Interviewer: How can a nanobody grip a surface that mixes acidic side chains, which are costly to strip of water, with oily ones? The target is a Rieske (2Fe-2S) protein from a Candidatus Woesearchaeota archaeon.

Target sequence: MNFIEAASLSELRELKRKLVIIDKNRIALFFLDGKVYAISAVCPHKSGSLDEGYLDEEEIICPSHAFMFNVKTGFCLNHPGYSVRSYEVKIEGEKIFIGFE

Starting nanobody: QVQLVESGGGLVQAGGSLRLSCAASGFTFPIIVMHWYRQAPGKEREWVAAIFVKRGFTHYADSVKGRFTISRDNAKNTVYLQMNSLKPEDTAVYYCNVLTRDSSGKYYWYWGQGTQVTVSS

Co-folded model of the target and the binder:
């Protein structure tokens, strides 16, 4: 597992969500209940950006279509075959790192 | 016991309207989303519409946008599907689906028995 610095923890805590781009991967970060979660920001059906979706608790709705995802796992709640990648997250001090294979 | 009871299906001419109901009861954990799905003969079950219970956001499949409206009775845990401008392609068994999340974050889907909608040309 190769961890790459992605964002500031204090910034994400304030913003609640943020898009980051690491090596052409578009990743949506979420700050939820004191923890950071990371999923692919690219909605599989259309290229809507999940960081811009309608968030209710831990479920996000893609702004382009009504695909619904859990932000912790990337699981698609209404179209299970369309789930998105979730990324491992590591926090060191005020820095957020995302794990890659 | 969790129960989902659909009603309101039937036979209607193309261009007509139907209103489906789904009464939900017996849930221990909060309902997150209420859905309608449908399955036509020989086809896979497809998602039609959803309503998020807490904030009331609604969403629709492209094939039904502008013709179907999902709504919810705040007092009764009942979800409705108003289907207008019906087409023969809307013929299917319509299923209510309820999504809950328990305290550990696990999702559970509950399905009704379905109600038949038949649209004649």
């Amino acid at each position: 597992m190769n961890f790459i610095e992605a964002a500031s923890l204090s910034e994400l805590r304030e913003l609640k969500r943020k898009l980051v781009i690491i090596d052409k991967n578009r990743i949506a970060l979420f700050f939820l209940d004191g923890k950071v979660y990371a999923i692919s920001a690219v909605c599989p059906h259309k290229s809507g950006s999940l960081d811009e979706g309608y968030l209710d608790e831990e479920e996000i709705i893609c702004p382009s279509h009504a695909f619904m995802f859990n932000v912790k796992t990337g699981f698609c709640l209404n179209h299970p075959g369309y789930s998105v990648r979730s990324y491992e997250v590591k926090i060191e001090g005020e820095k957020i790192f995302i794990g890659f294979e | 016991q969790v129960q989902l009871v659909e009603s309101g299906g039937g036979l209607v001419q193309a261009g007509g309207s139907l209103r489906l109901s789904c009464a939900a009861s017996g849930f221990t954990f909060p309902i997150i989303v209420m859905h309608w799905y449908r399955q036509a003969p020989g086809k896979e079950r497809e998602w039609v519409a959803a309503i998020f219970v807490k904030r009331g956001f609604t969403h629709y499949a492209d094939s039904v946008k502008g013709r179907f409206t999902i709504s919810r009775d705040n007092a009764k845990n009942t979800v409705y599907l108003q289907m207008n401008s019906l087409k023969p392609e809307d013929t299917a068994v319509y299923y209510c689906n309820v999504l809950t999340r328990d305290s550990s974050g696990k999702y559970y889907w509950y399905w009704g028995q379905g109600t038949q909608v038949t649209v004649s040309s």

Designer: Both chains are numbered sequentially, without antibody numbering schemes. Every complex here is a computed model, so every outcome is a prediction rather than a measurement. The starting nanobody has no reliable pose on the target.

Interviewer: Each variant is compared with the parent, the best design so far. What does Tyr107→Leu do in the binder's CDR3?

Designer: It is inferior by the score, so tyrosine stays. Neither version settles into a credible pose, leaving no contacts to explain the difference.

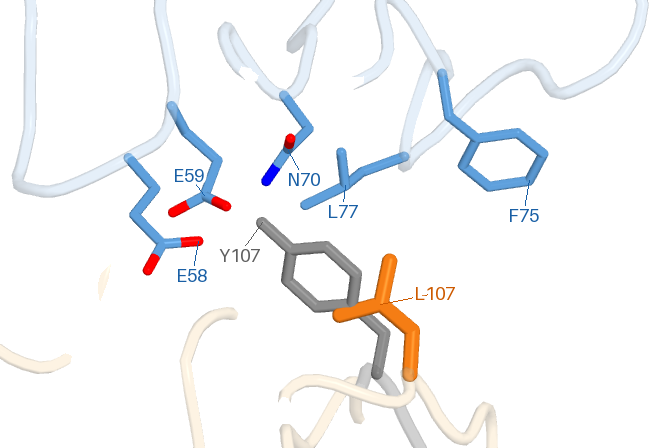
Tyr107→Leu near target Asn70, Phe75 and Leu77, with the old side chain gray, the new one orange and target residues blue. These views use one predicted model apiece and draw its polar contacts as dashes; a bond that most other predictions lack is treated as absent in the text.

Interviewer: And Trp109→Phe, in the same loop?

Designer: The modelled interface improves, and this becomes the parent. A confident pose emerges, with Phe109 against target Phe75, Leu77 and Pro80. The smaller ring may fit this hydrophobic patch more easily.

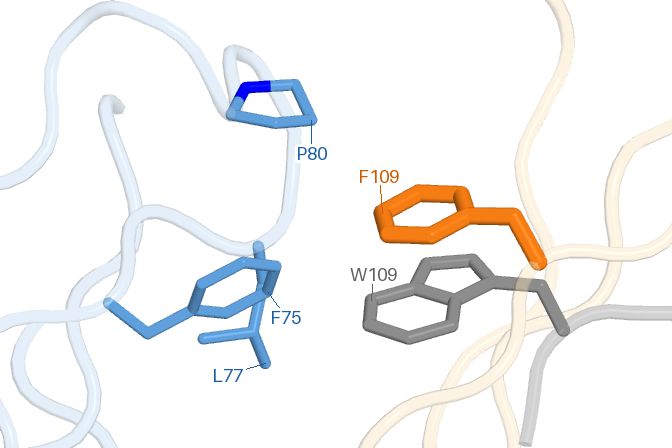
Trp109→Phe with target Phe75, Leu77 and Pro80.

Interviewer: What about Phe52→Lys in CDR2?

Designer: Predicted affinity is higher, and the mutation is kept. Phenylalanine lay against target Glu59, Met68 and Leu77. Lysine forms salt bridges with target Asp56, Glu57 and Glu59 and hydrogen-bonds to the Asp56 backbone. A positive charge amid this acidic cluster apparently outweighs the salt bridges that binder Lys54 and Arg55 give up.

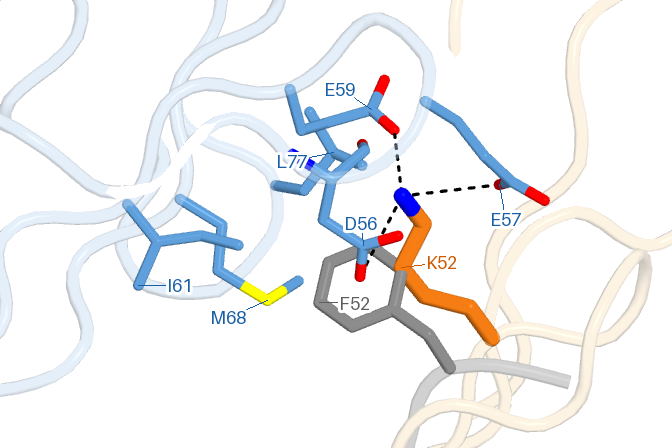
Phe52→Lys with target Asp56, Glu57, Glu59 and Met68.

Interviewer: How does Phe29→His fare in CDR1?

Designer: It is expected to enhance affinity and joins the parent. Neither residue touches the target steadily, so the effect is presumably indirect. Elsewhere, binder Arg55 regains its salt bridge to target Asp56, Lys52 reaches target Met68, and binder Asp62 hydrogen-bonds to target His65, while binder His59 loses a hydrogen bond.

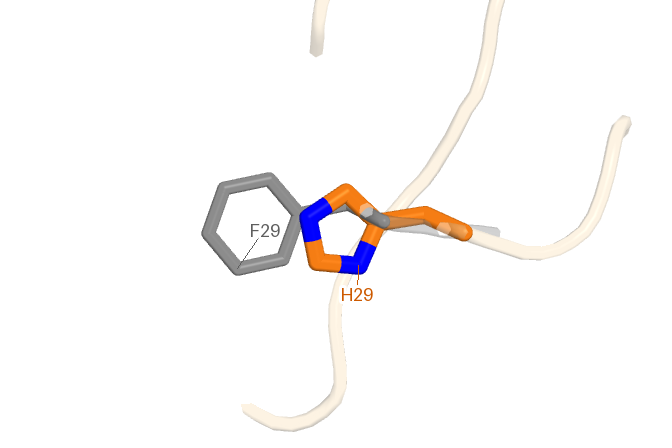
Phe29→His, with no target residue close enough to draw.

Interviewer: And His35→Val, also in CDR1?

Designer: The variant is far less likely to bind, by the model, and is dropped. Histidine rests against target Asn78; with valine, there is no longer a reliable pose. A short, branched side chain may leave that polar neighbor unsupported.

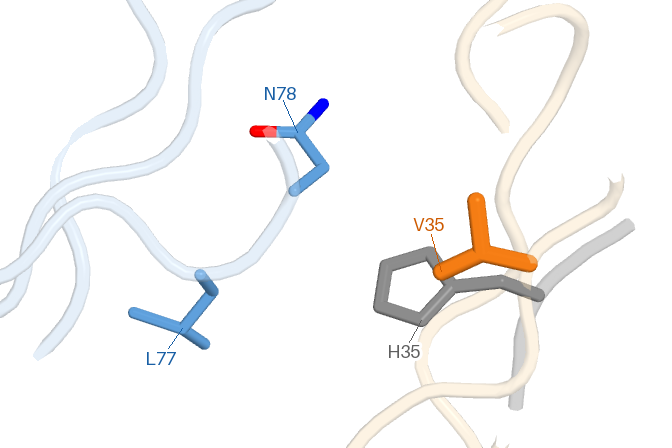
His35→Val with target Leu77 and Asn78.

Interviewer: What happens with Ile31→Lys?

Designer: Predicted affinity is lower, so isoleucine remains. Neither makes steady target contact, and binder Arg55 trades its salt bridge with target Asp56 for contact with Glu57. The cause is unclear, but adding positive charge is evidently not enough.

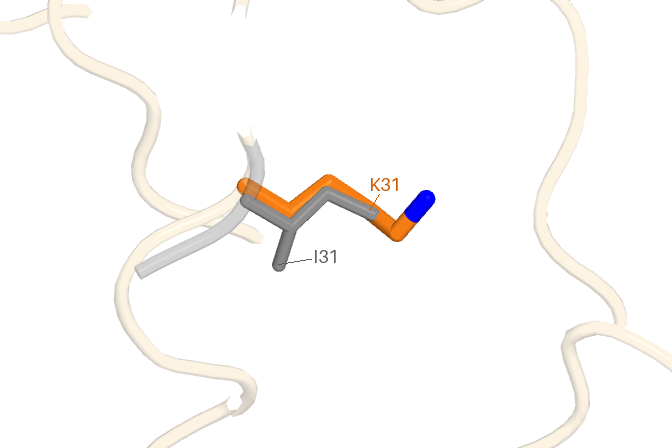
Ile31→Lys, with no target residue within drawing range.

Interviewer: What does Ala50→Val do in CDR2?

Designer: The modelled interface deteriorates, and alanine stays. Alanine only grazes target Met68, whereas valine packs against it, but binder Lys52 and His59 lose their own contact with that methionine. The extra bulk seems to displace useful neighbors.

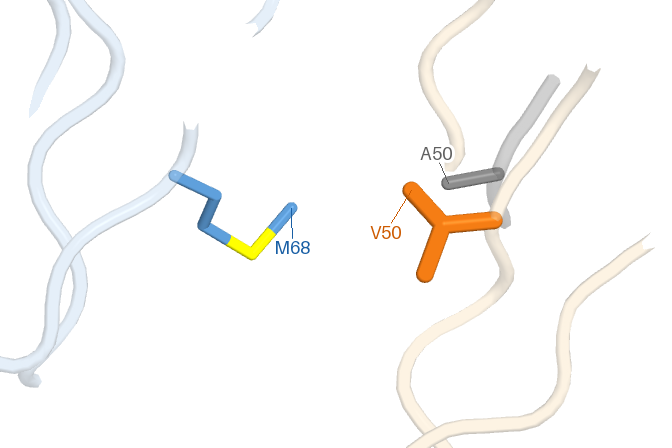
Ala50→Val with target Met68.

Interviewer: And the binder's Phe57→Leu?

Designer: That is expected to reduce affinity and is set aside. Phenylalanine lies against target Tyr54 and Asp56, while leucine keeps only Asp56. The aromatic ring probably provides the reach and flat face needed to meet the tyrosine.

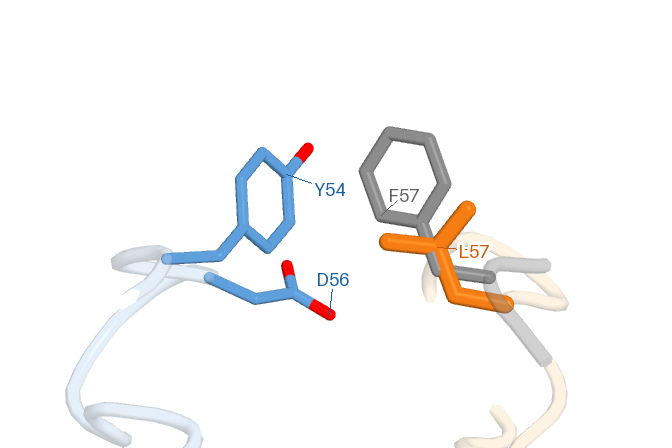
Phe57→Leu with target Tyr54 and Asp56.

Interviewer: How about Arg101→Tyr in CDR3?

Designer: It is inferior by the score, so the parent stands. Arginine forms salt bridges with target Glu58 and Glu59, whereas the neutral tyrosine finds no steady partner. Binder Tyr107 also loses its hold on target Asn70 and Leu77, suggesting that arginine helps position the loop.

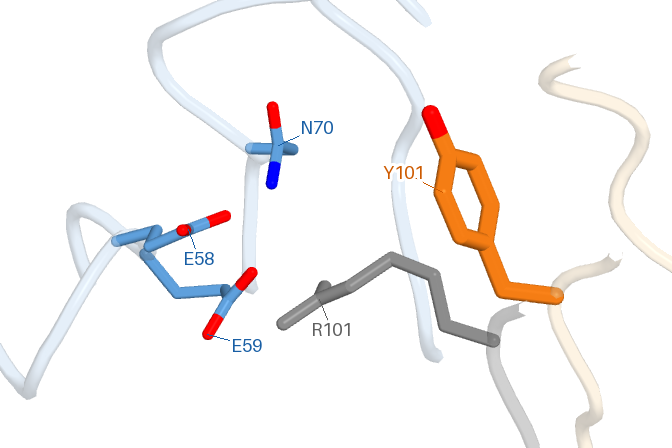
Arg101→Tyr with target Glu58, Glu59 and Asn70.

Interviewer: What comes of Phe109→Ile?

Designer: Binding is less likely, by the model, and phenylalanine is retained. Its ring packs against target Phe75 and Pro80, which isoleucine merely brushes. Hydrophobicity alone seems insufficient without the right shape.

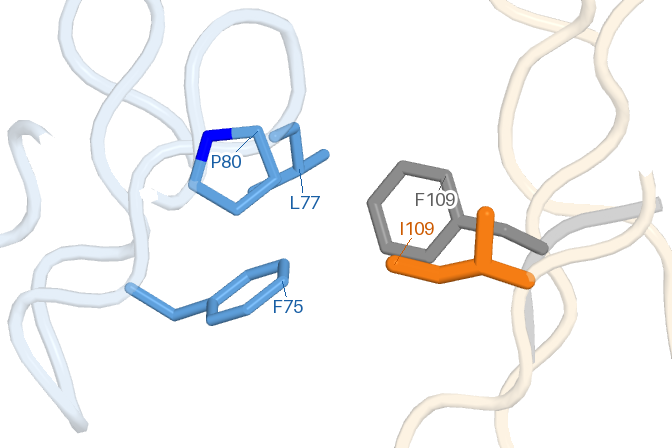
Phe109→Ile with target Phe75, Leu77 and Pro80.

Interviewer: And Leu99→Ile, also in CDR3?

Designer: Predicted affinity falls, so leucine stays. Both isomers touch target Leu77, but binder Phe109 loses target Pro80, among other shifts. Branching closer to the backbone may disturb the neighboring packing.

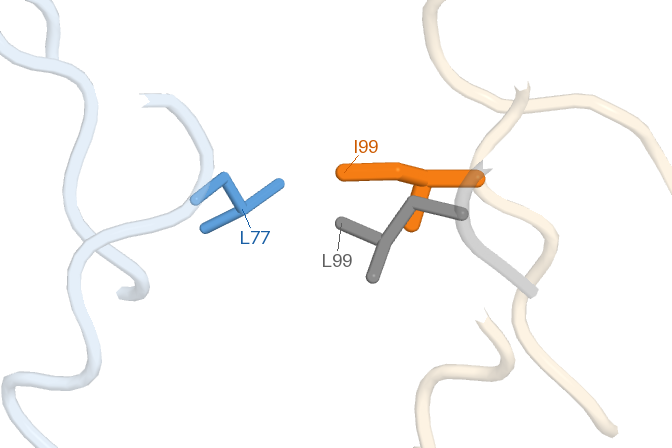
Leu99→Ile with target Leu77.

Interviewer: What does the model make of Arg101→His?

Designer: The modelled interface deteriorates, and arginine is kept. Histidine is shorter and mostly neutral, and nothing replaces the salt bridges to target Glu58 and Glu59. Binder Tyr107 again loses its hydrogen bond to target Asn70.

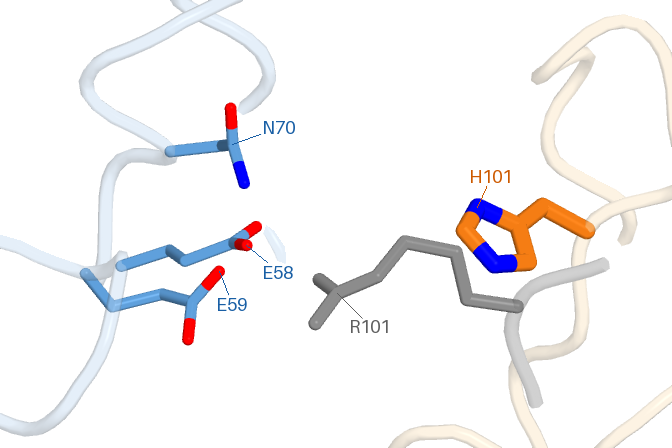
Arg101→His with target Glu58, Glu59 and Asn70.

Interviewer: How does Phe109→Gln compare with the parent?

Designer: It is inferior by the score and is not carried forward. Glutamine loses target Phe75 and only skims Pro80. A flexible polar amide is probably a poor substitute for a ring on this nonpolar surface.

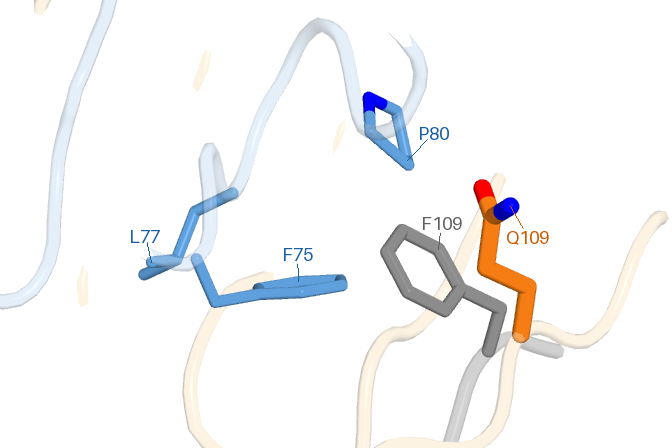
Phe109→Gln with target Phe75, Leu77 and Pro80.

Interviewer: And Arg101→Asn?

Designer: This mutation is expected to reduce affinity, leaving the parent unchanged. Asparagine holds neither target Glu58 nor Glu59. With tyrosine and histidine also making no steady contact, the position appears to need arginine's combination of length and charge.

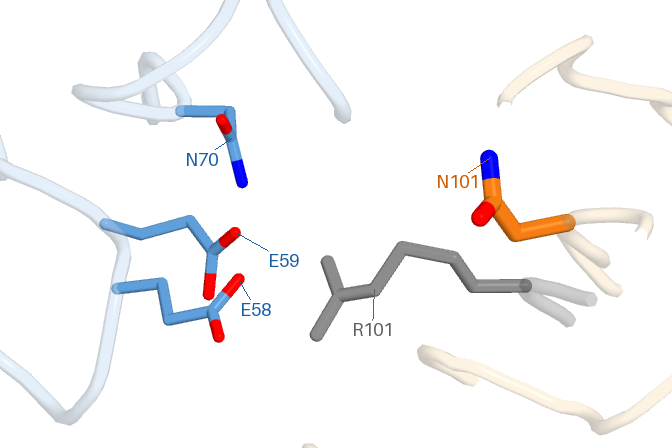
Arg101→Asn with target Glu58, Glu59 and Asn70.

Interviewer: What about the binder's Lys54→Tyr in CDR2?

Designer: The variant is less likely to bind, by the model, so lysine remains. Lysine lies against target Glu57, which tyrosine hardly reaches. Although this lysine forms no salt bridge in the parent, its flexibility and charge may suit the acidic surroundings.

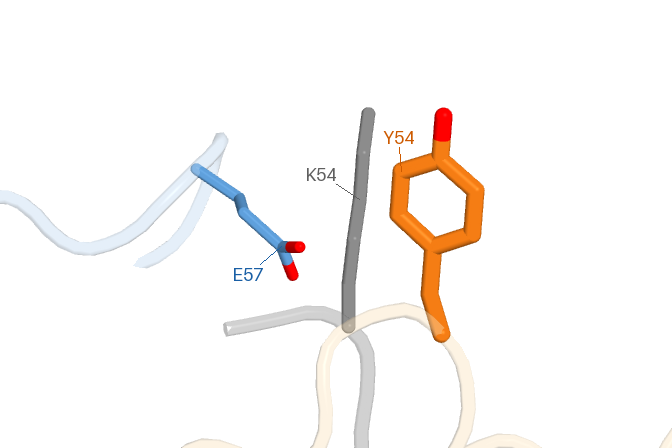
Binder Lys54→Tyr with target Glu57.

Interviewer: What follows from Tyr107→Arg?

Designer: Predicted affinity is much lower, and tyrosine stays. Tyrosine hydrogen-bonds to target Asn70 while packing against Phe75 and Leu77; arginine keeps only Phe75. A charged group probably fits poorly where a ring and hydroxyl serve both polar and oily neighbors.

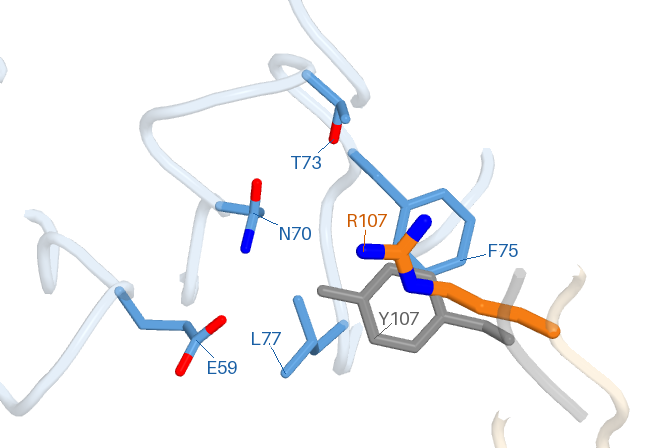
Tyr107→Arg with target Asn70, Phe75 and Leu77.

Interviewer: And Tyr107→Lys?

Designer: The modelled interface deteriorates sharply, so this too is discarded. Lysine likewise touches target Phe75 but loses Asn70 and Leu77. Its slender chain apparently cannot cover the surface that the ring does.

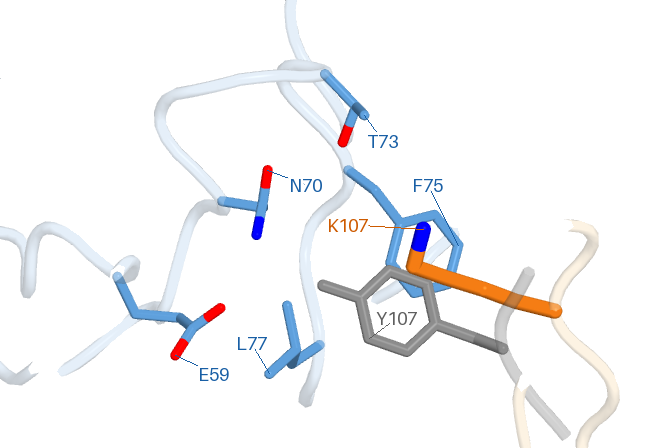
Tyr107→Lys with target Asn70, Phe75 and Leu77.

Interviewer: What does Lys52→Leu do?

Designer: It is far inferior by the score, and lysine is retained. Leucine packs against target Glu57, Glu59 and Met68, but the salt bridges and the hydrogen bond to the Asp56 backbone vanish. As with phenylalanine earlier, covering these carboxylates without compensating their charge is probably costly.

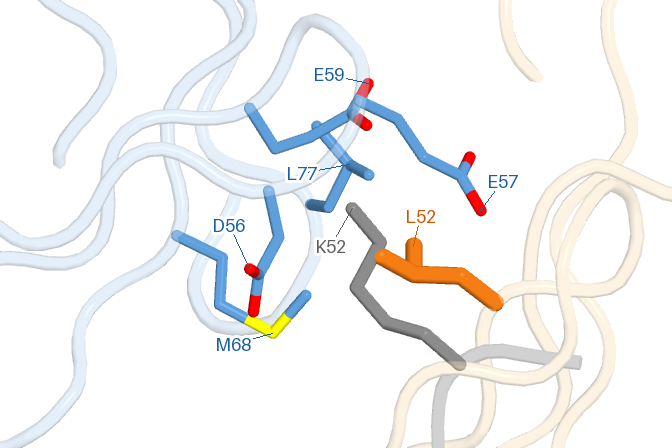
Lys52→Leu with target Asp56, Glu57, Glu59 and Met68.

Interviewer: Which design comes out best overall?

Designer: The one carrying Trp109→Phe, Phe52→Lys and Phe29→His. It is far more likely to bind than the start, by the model, though its predicted interface is only moderately confident.

Final nanobody: QVQLVESGGGLVQAGGSLRLSCAASGFTHPIIVMHWYRQAPGKEREWVAAIKVKRGFTHYADSVKGRFTISRDNAKNTVYLQMNSLKPEDTAVYYCNVLTRDSSGKYYFYWGQGTQVTVSS

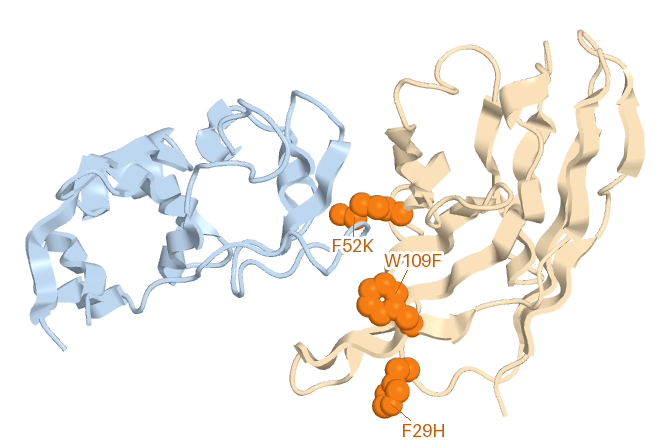
The final complex, with the target pale blue, the binder pale orange and side chains that differ from the start as orange spheres.

Interviewer: So what does this target want from a binder?

Designer: The predictions favor long, positive side chains aimed at the target's acidic stretch from Asp56 to Glu59, chiefly binder Lys52 and Arg101, supported by Lys54 and Arg55. They favor aromatic rings alongside: binder Tyr107 against target Asn70, Phe75 and Leu77, Phe109 against target Phe75 and Pro80, and Phe57 against target Tyr54. Binder Leu99 adds packing on target Leu77, and His35 meets target Asn78. Framework Tyr37 and Trp47 also contact that asparagine, though no variant tests them.

The predictions disfavor neutral replacements at binder positions 52, 54 and 101, positive charge at 107, nonaromatic residues at 57 and 109, and valine at 35 or 50. Charge appears to help where it meets the target's carboxylates, and bulk where it fits without crowding a neighbor.